Q: What surface does the binder cover on this DUF1659 domain-containing protein from Bacillaceae? The starting design is an antibody Fv.

Target: MATAALIDSAMRLELDGGLDADNKPVMKYKNFAHVKTTSTPDQLEAVATALAGLQVYPLVGIRRNDSFAIQQ

Starting design: VH: QVQLVQSGAEVKKPGSSVKVSCRASGGTSSIYTISWVRQAPGQGLEWMGGIISLVGATHYAQKFQGRVTITADASTSTAYMELSSLRSEDTAVYYCARRDLRELRDSDPFSLTSEYWGQGTLVTVSS VL: AIRMTQSPSSVSASVGDRVTITCRASQSILSLLAWYQQKPGKAPKLLIYSASNLQSGVPSRFSGSGSGTDFTLTISSLQPEDFATYYCQQYDDYPFTFGPGTKVDIK

Computed backbone of the complex, before any changes:
């Protein structure tokens, strides 16, 4: 029976980039690699809020991307 | 007011590893970046990478990818930089610098727009 | 990696002189440039961030200007404590590279 082991985590900030020249919404992203796999949502939110402190683009979302190794 | 104190000078043989510590005192923020920079004797400055406290996110300069590991221990307010497979060209003074992320202004969290610097640690790699 | 150059490599100047140091990036870095002062045996000290913003506690005789690829640090009236090496650094793209430095010596 195969299992999955969490081996890496990354955090992505989703930012509201306003409108482009054609008046269409633009999303901006910032990616942070090698986040501790044990990080909690509260810890990720605290760091993301601090990183968004330069308020050119409002923070509208936080995503966590996990990588798993499939073990046989 | 933050004060950063680094571990003492080290003499290493080629092929070995070194781990430099950087201990903070006086700071109250739990969310900060520790960055590492080195300076070979008589040379300019070279950015190596950094770590964001709390969640441990890191970024390394490609030149050091695979040889450098940057870690932090929140319980002791200490960051570490370990450089492996040492060569003579790794002889340098290694500095840590701290940036409080609540004061982020138009800059990348791993940038060296930092007010607080350690005193530097000389690492000498020789046979 | 973005290459940074500085000019001049060194300058001899007297107290009271106006000193201008230039920094050029190999591609646009917008205004994401810092200036550092370093004295022998000491850690670098941040002077200017975002090309023109004076760091807290830095004397007003220091000023920075420029955007894109060309940047300038100016010391309007050189003081004895200003004899040091000055480095620019870009923080637009990894790795965050420094210029080679400009040494300001007493004449």
């Amino acid at each position: 029976m195969a299992t999955a082991a969490l081996i890496d985590s990354a955090m992505r900030l989703e930012l509201d980039g306003g409108l482009d020249a054609d008046n269409k919404p633009v999303m901006k992203y910032k990616n942070f690699a090698h986040v501790k796999t044990t990080s909690t949502p509260d810890q990720l939110e605290a760091v993301a809020t601090a990183l968004a402190g330069l308020q050119v683009y409002p923070l509208v979302g936080i995503r966590r991307n996990d990588s798993f190794a499939i073990q046989q | 007011q933050v004060q950063l104190v680094q571990s003492g000078a080290e003499v290493k043989k080629p092929g070995s590893s070194v781990k430099v510590s950087c201990r903070a005192s006086g700071g109250t923020s739990s969310i900060y970046t520790i960055s590492w920079v080195r300076q070979a004797p008589g040379q300019g400055l070279e950015w190596m990478g950094g770590i964001i406290s709390l969640v441990g996110a890191t970024h390394y300069a490609q030149k050091f990818q695979g040889r450098v590991t940057i870690t932090a221990d929140a319980s002791t307010s200490t960051a570490y930089m370990e450089l492996s497979s040492l060569r003579s060209e790794d002889t340098a003074v290694y500095y840590c610098a701290r940036r409080d992320l609540r004061e982020l202004r138009d800059s990348d969290p791993f940038s060296l727009t930092s007010e607080y610097w350690g005193q530097g640690t000389l690492v000498t790699v020789s046979s | 990696a973005i290459r940074m150059t500085q000019s001049p490599s060194s300058v001899s100047a007297s107290v009271g002189d106006r000193v201008t140091i230039t920094c050029r990036a190999s591609q646009s870095i917008l205004s994401l440039l810092a200036w550092y002062q370093q004295k022998p045996g000491k850690a670098p000290k941040l002077l200017i961030y975002s090309a023109s913003n004076l760091q807290s506690g830095v004397p007003s005789r220091f000023s920075g200007s420029g955007s894109g690829t060309d940047f300038t640090l100016t010391i309007s009236s050189l003081q004895p404590e200003d004899f040091a090496t000055y480095y620019c650094q870009q923080y637009d793209d990894y790795p965050f590279t420094f210029g080679p430095g400009t040494k300001v010596d007493i004449k």

A: It covers a largely hydrophobic helix face, a neighboring strand and the loop between them. Heavy-chain (HC) loops rest against target Phe32, Val47, Leu51 and their neighbors. Numbering runs sequentially along the target, HC and light chain (LC). Every structure and binding outcome here is a computational prediction, with no measurement behind it. Each candidate is built on and compared with the reference, the best design so far.

Q: What does HC R105K/S107D do?

A: Computed binding stays about level. Both CDR-H3 positions only graze target Leu54 before and after, so the new charge probably has little to act on.

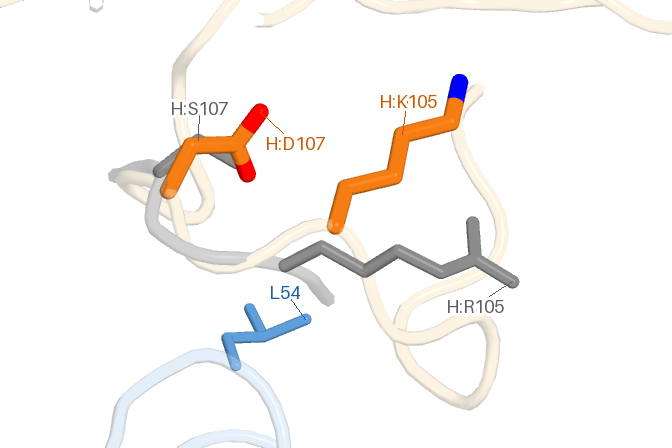
HC R105K/S107D near target Leu54, with old side chains gray, new ones orange and target residues blue. The close-ups each come from a single predicted structure, whose polar contacts are dashed; a bond that most other predictions lack is treated as absent in the text.

Q: And HC V55R/L104M?

A: This candidate is far less likely to bind, by the model. HC Val55 in CDR-H2 nestles against target Ser39, Gln43, Leu44 and Val47, with a backbone hydrogen bond to target Lys36, while HC Leu104 just brushes target Leu54. The candidate cannot be placed reliably. Long, charged arginine plausibly fits poorly in valine's niche, though neither substitution is isolated.

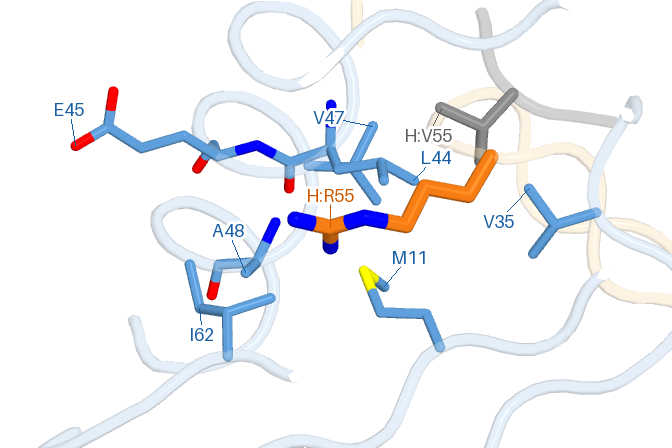
HC V55R, overlaid on the reference pose, with target Met11, Val35, Leu44, Glu45, Val47, Ala48 and Ile62.

Q: How about HC L54K/A57Y?

A: It is a poorer predicted binder. HC Leu54 lies against target Gln43 and Val47, and HC Ala57 skims target residues 32 to 35. The new contacts are uncertain, but either a charge on the helix face or a ring beside the loop could be responsible.

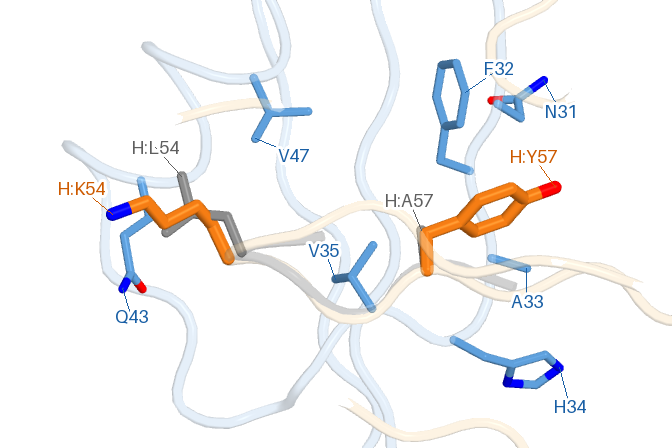
HC L54K/A57Y with target Asn31 through Val35, Gln43 and Val47.

Q: What happens with HC V55Y/D106M?

A: Computed binding goes down sharply, and no dependable pose emerges. HC Asp106 hardly meets target Leu54 in the reference, so the likelier cause is tyrosine crowding the space that valine fills.

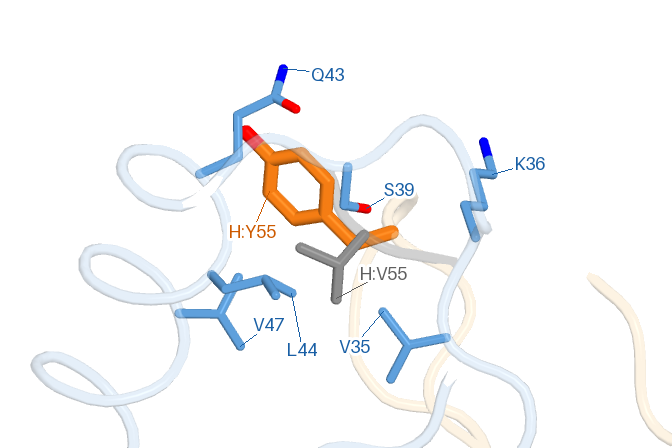
HC V55Y with target Val35, Lys36, Ser39, Gln43, Leu44 and Val47.

Q: And HC V55D alone?

A: It is predicted to bind much more weakly. Its pose is unresolved, but the loss belongs to this one substitution. Aspartate is close to valine in size, which suggests the cost is burying a charge beside target Leu44 and Val47.

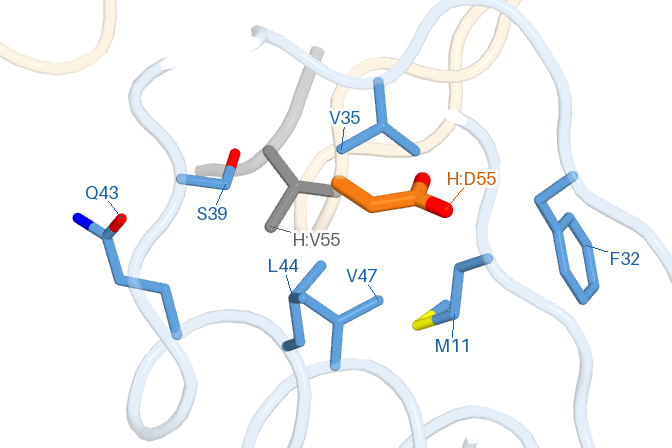
HC V55D, overlaid on the reference pose, with target Met11, Phe32, Val35, Ser39, Gln43, Leu44 and Val47.

Q: What about HC D106N/S107A?

A: By the model, it is about as likely to bind. Both positions still brush target Leu54, and HC Ala107 adds only a glancing touch on target Gln55. Neither original polar group seems needed.

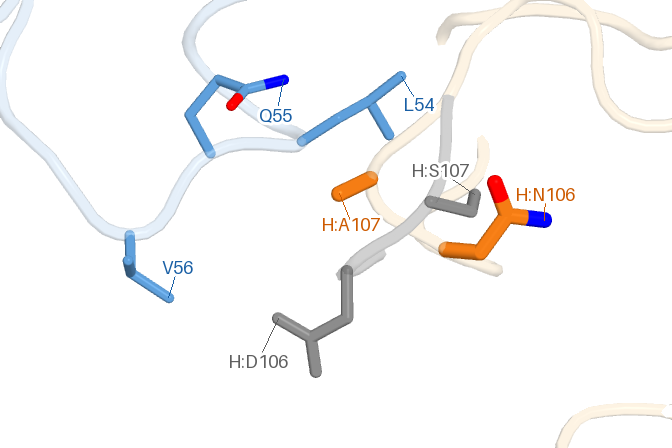
HC D106N/S107A with target Leu54, Gln55 and Val56.

Q: How does HC L104S fare?

A: Predicted binding is essentially unchanged. Leucine's faint contact with target Leu54 gives way to a serine with no consistent partner, so that touch apparently contributes little.

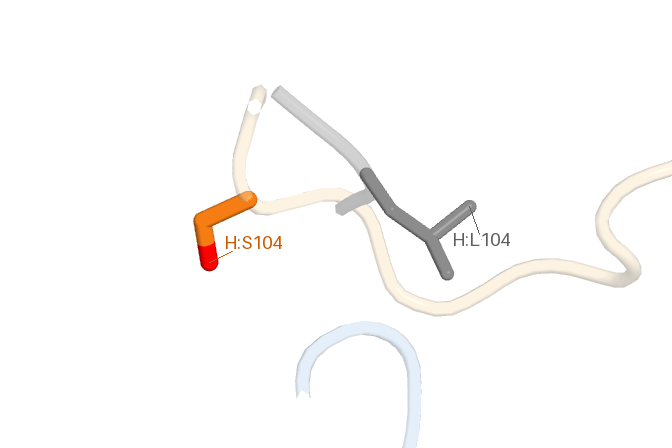
HC L104S, with the reference overlaid on the candidate's pose and no target residue near enough to draw.

Q: And HC I31V?

A: Computed binding goes down. HC Ile31 in CDR-H1 covers target Ala46, Val47 and Ala50, whereas valine, one carbon smaller, misses Ala46. HC Ile52 also trades target Leu51 for Val47, and HC Phe110 loses target Phe32. Isoleucine's reach seems useful against a helix surface made shallow by alanines.

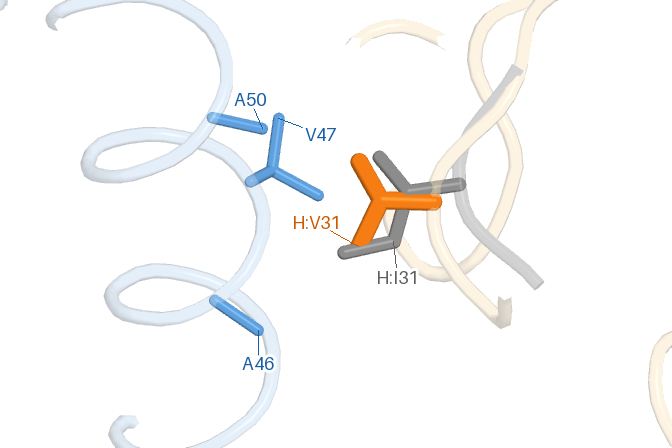
HC I31V with target Ala46, Val47 and Ala50.

Q: What comes of HC V55F/L101Y?

A: The result is a much poorer predicted binder. HC Leu101 rests on target Leu51 in the reference, but the candidate's contacts cannot be trusted. Phenylalanine is hydrophobic, so if HC position 55 is responsible, size or shape is the probable obstacle.

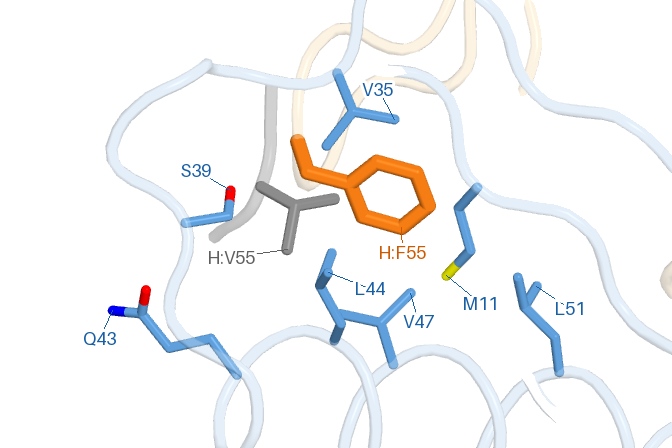
HC V55F with target Met11, Val35, Ser39, Gln43, Leu44, Val47 and Leu51.

Q: And HC I31W/L101V?

A: Binding becomes far less likely, by the model. Both original side chains lean on the target helix, and the candidate has no reliable placement. Tryptophan may be too bulky, valine too short to reach target Leu51, or both.

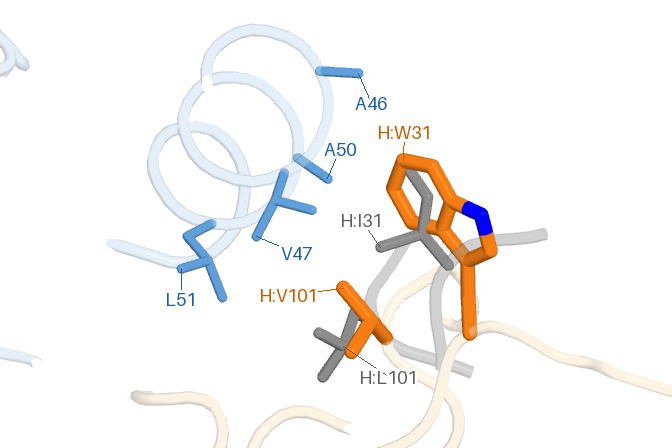
HC I31W/L101V with target Ala46, Val47, Ala50 and Leu51.

Q: What does HC S107I do?

A: Computed binding holds roughly steady. Isoleucine only grazes target Leu54, as serine does, so the added hydrophobic surface apparently goes unused.

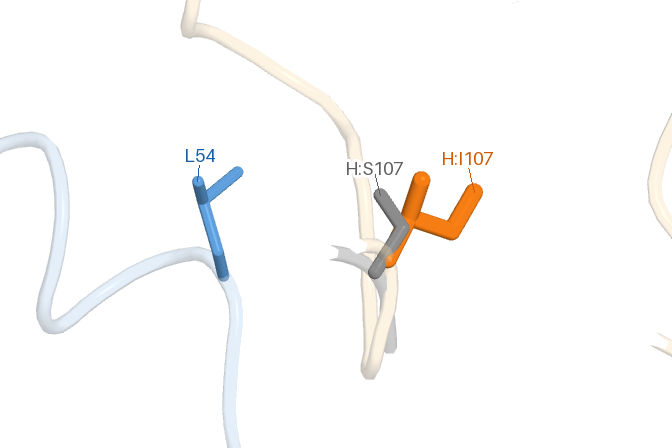
HC S107I with target Leu54.

Q: How about HC L54F/L101Y?

A: This pair is predicted to bind more weakly. HC Phe54 keeps leucine's contacts with target Gln43 and Val47, while HC Tyr101 adds target Ala50 and Leu54 to the existing Leu51. The contacts do not explain the decline.

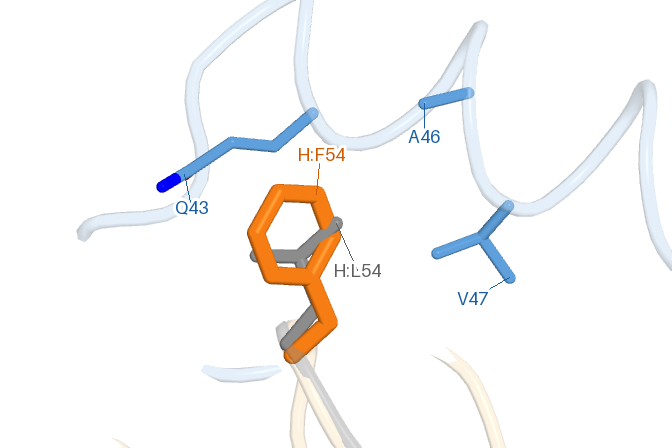
HC L54F with target Gln43, Ala46 and Val47.

Q: And HC V55T/R105D?

A: It is less likely to bind, by the model, and its pose is uncertain. Threonine keeps valine's shape but swaps a methyl for a hydroxyl, which may suit target Leu44 and Val47 poorly. HC Arg105 scarcely reaches target Leu54, though reversing its charge could contribute.

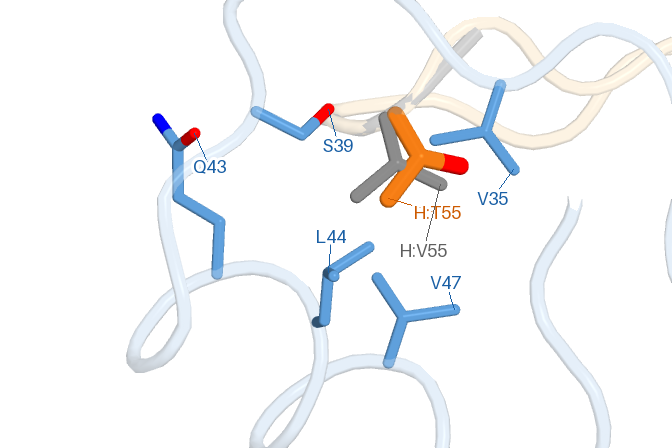
HC V55T with target Val35, Ser39, Gln43, Leu44 and Val47.

Q: What happens with HC F110Q?

A: Computed binding goes up greatly, and this candidate replaces the starting design as the reference. HC Phe110 rests on target Phe32, whereas glutamine has no lasting target contact. The pose shifts, and HC Pro109 leaves target Phe32 and Leu51. HC His59 now settles against target Phe32 and Ala33 and hydrogen-bonds to the Ala33 backbone. The gain therefore looks indirect: removing the ring may let CDR-H2 seat better.

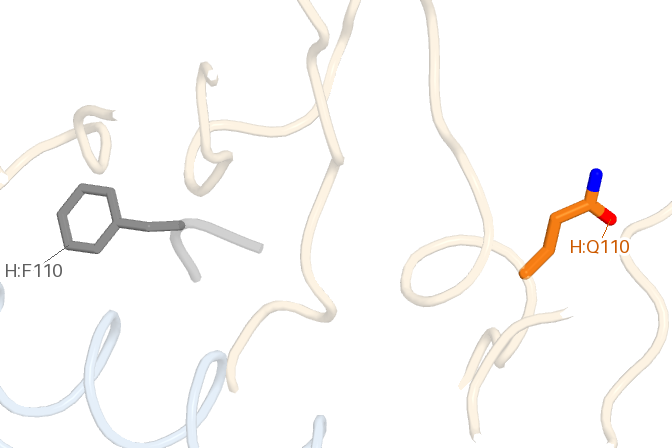
HC F110Q, with the earlier binder overlaid on the candidate's pose and no target residue near enough to draw.

Q: With that carried forward, what about HC V55I/A57S?

A: It is predicted to bind more tightly and becomes the reference. HC Ile55 keeps the backbone bond to target Lys36 and the contacts with Gln43, Leu44 and Val47, exchanging target Ser39 for hydrophobic Val35. HC Ser57 turns alanine's light touch into a hydrogen bond to the target Ala33 backbone. Fuller packing, the new bond or both could account for the gain.

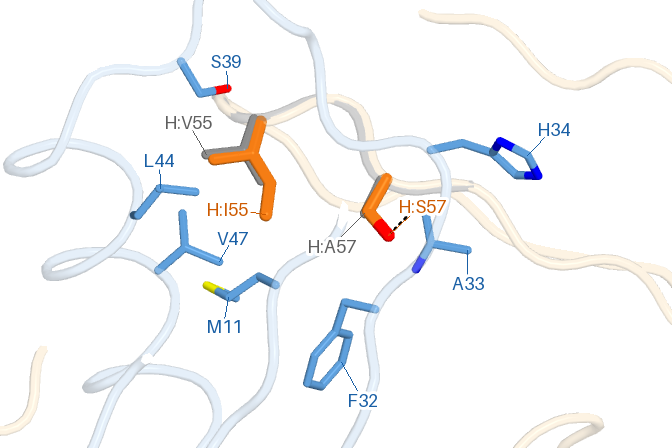
HC V55I/A57S with target Met11, Phe32, Ala33, His34, Ser39, Leu44 and Val47.

Q: And HC S57F on that reference?

A: That makes a poorer predicted binder. The ring lies against target Phe32 and Ala33, but serine's hydrogen bond is gone. HC Thr58 also loses its backbone bond to target Ala33, HC His59 leaves target Phe32, and HC Ile55 leaves target Gln43. The bulk probably pries the loop away.

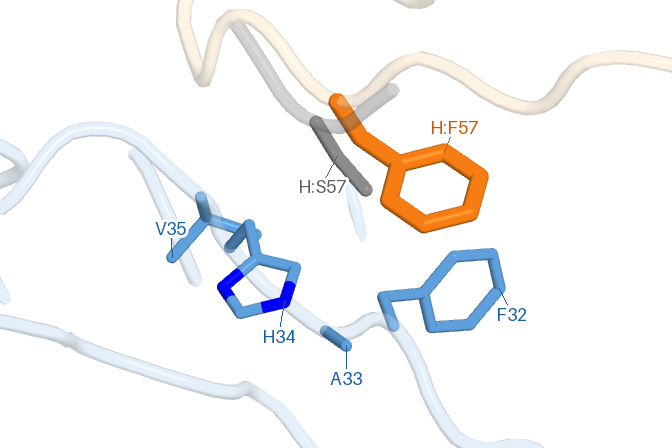
HC S57F with target Phe32, Ala33, His34 and Val35.

Q: Which design comes out best overall?

A: HC V55I/A57S/F110Q, a far better predicted binder than the start, with a confidently modelled interface.

Final design: VH: QVQLVQSGAEVKKPGSSVKVSCRASGGTSSIYTISWVRQAPGQGLEWMGGIISLIGSTHYAQKFQGRVTITADASTSTAYMELSSLRSEDTAVYYCARRDLRELRDSDPQSLTSEYWGQGTLVTVSS VL: AIRMTQSPSSVSASVGDRVTITCRASQSILSLLAWYQQKPGKAPKLLIYSASNLQSGVPSRFSGSGSGTDFTLTISSLQPEDFATYYCQQYDDYPFTFGPGTKVDIK

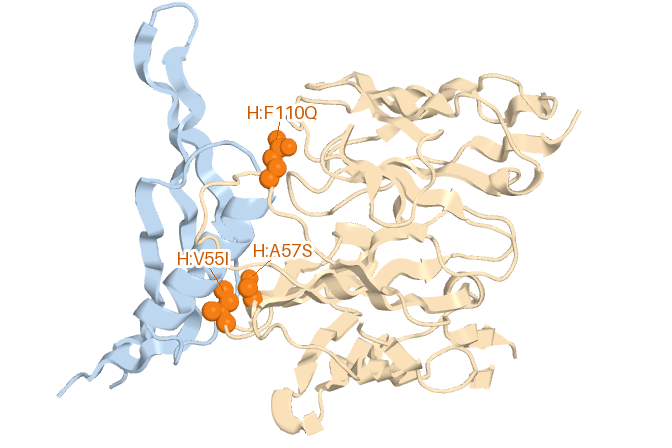
The whole final complex, with the target pale blue, the binder pale orange and the HC V55I/A57S/F110Q side chains as orange spheres.

Q: What does this target want from a binder?

A: The predictions favor medium-sized aliphatic side chains along its helix: HC Ile31, Ile52, Leu54, Ile55 and Leu101. Along its loop they favor hydrogen bonds to the backbone, with HC Ile55 pairing with target Lys36, and HC Ser57, Thr58 and His59 converging on target Ala33.

In the final model, HC Leu104 also meets target Thr49. LC Leu30, Leu32 and Tyr94 rest on target Tyr57, Gln55 and Phe32 respectively, and LC Asp92 forms a salt bridge with target Lys30, though no candidate tests the LC positions.

The predictions favor glutamine over phenylalanine at HC 110, and are largely indifferent to the substitutions confined to HC 104 through 107 in the starting pose. They disfavor shortening HC Ile31, a charge at HC 55 and a ring at HC 57. Less certainly, because the substitutions come in pairs, they also argue against rings or a hydroxyl at HC 55 and against replacing the leucines at HC 54 and 101.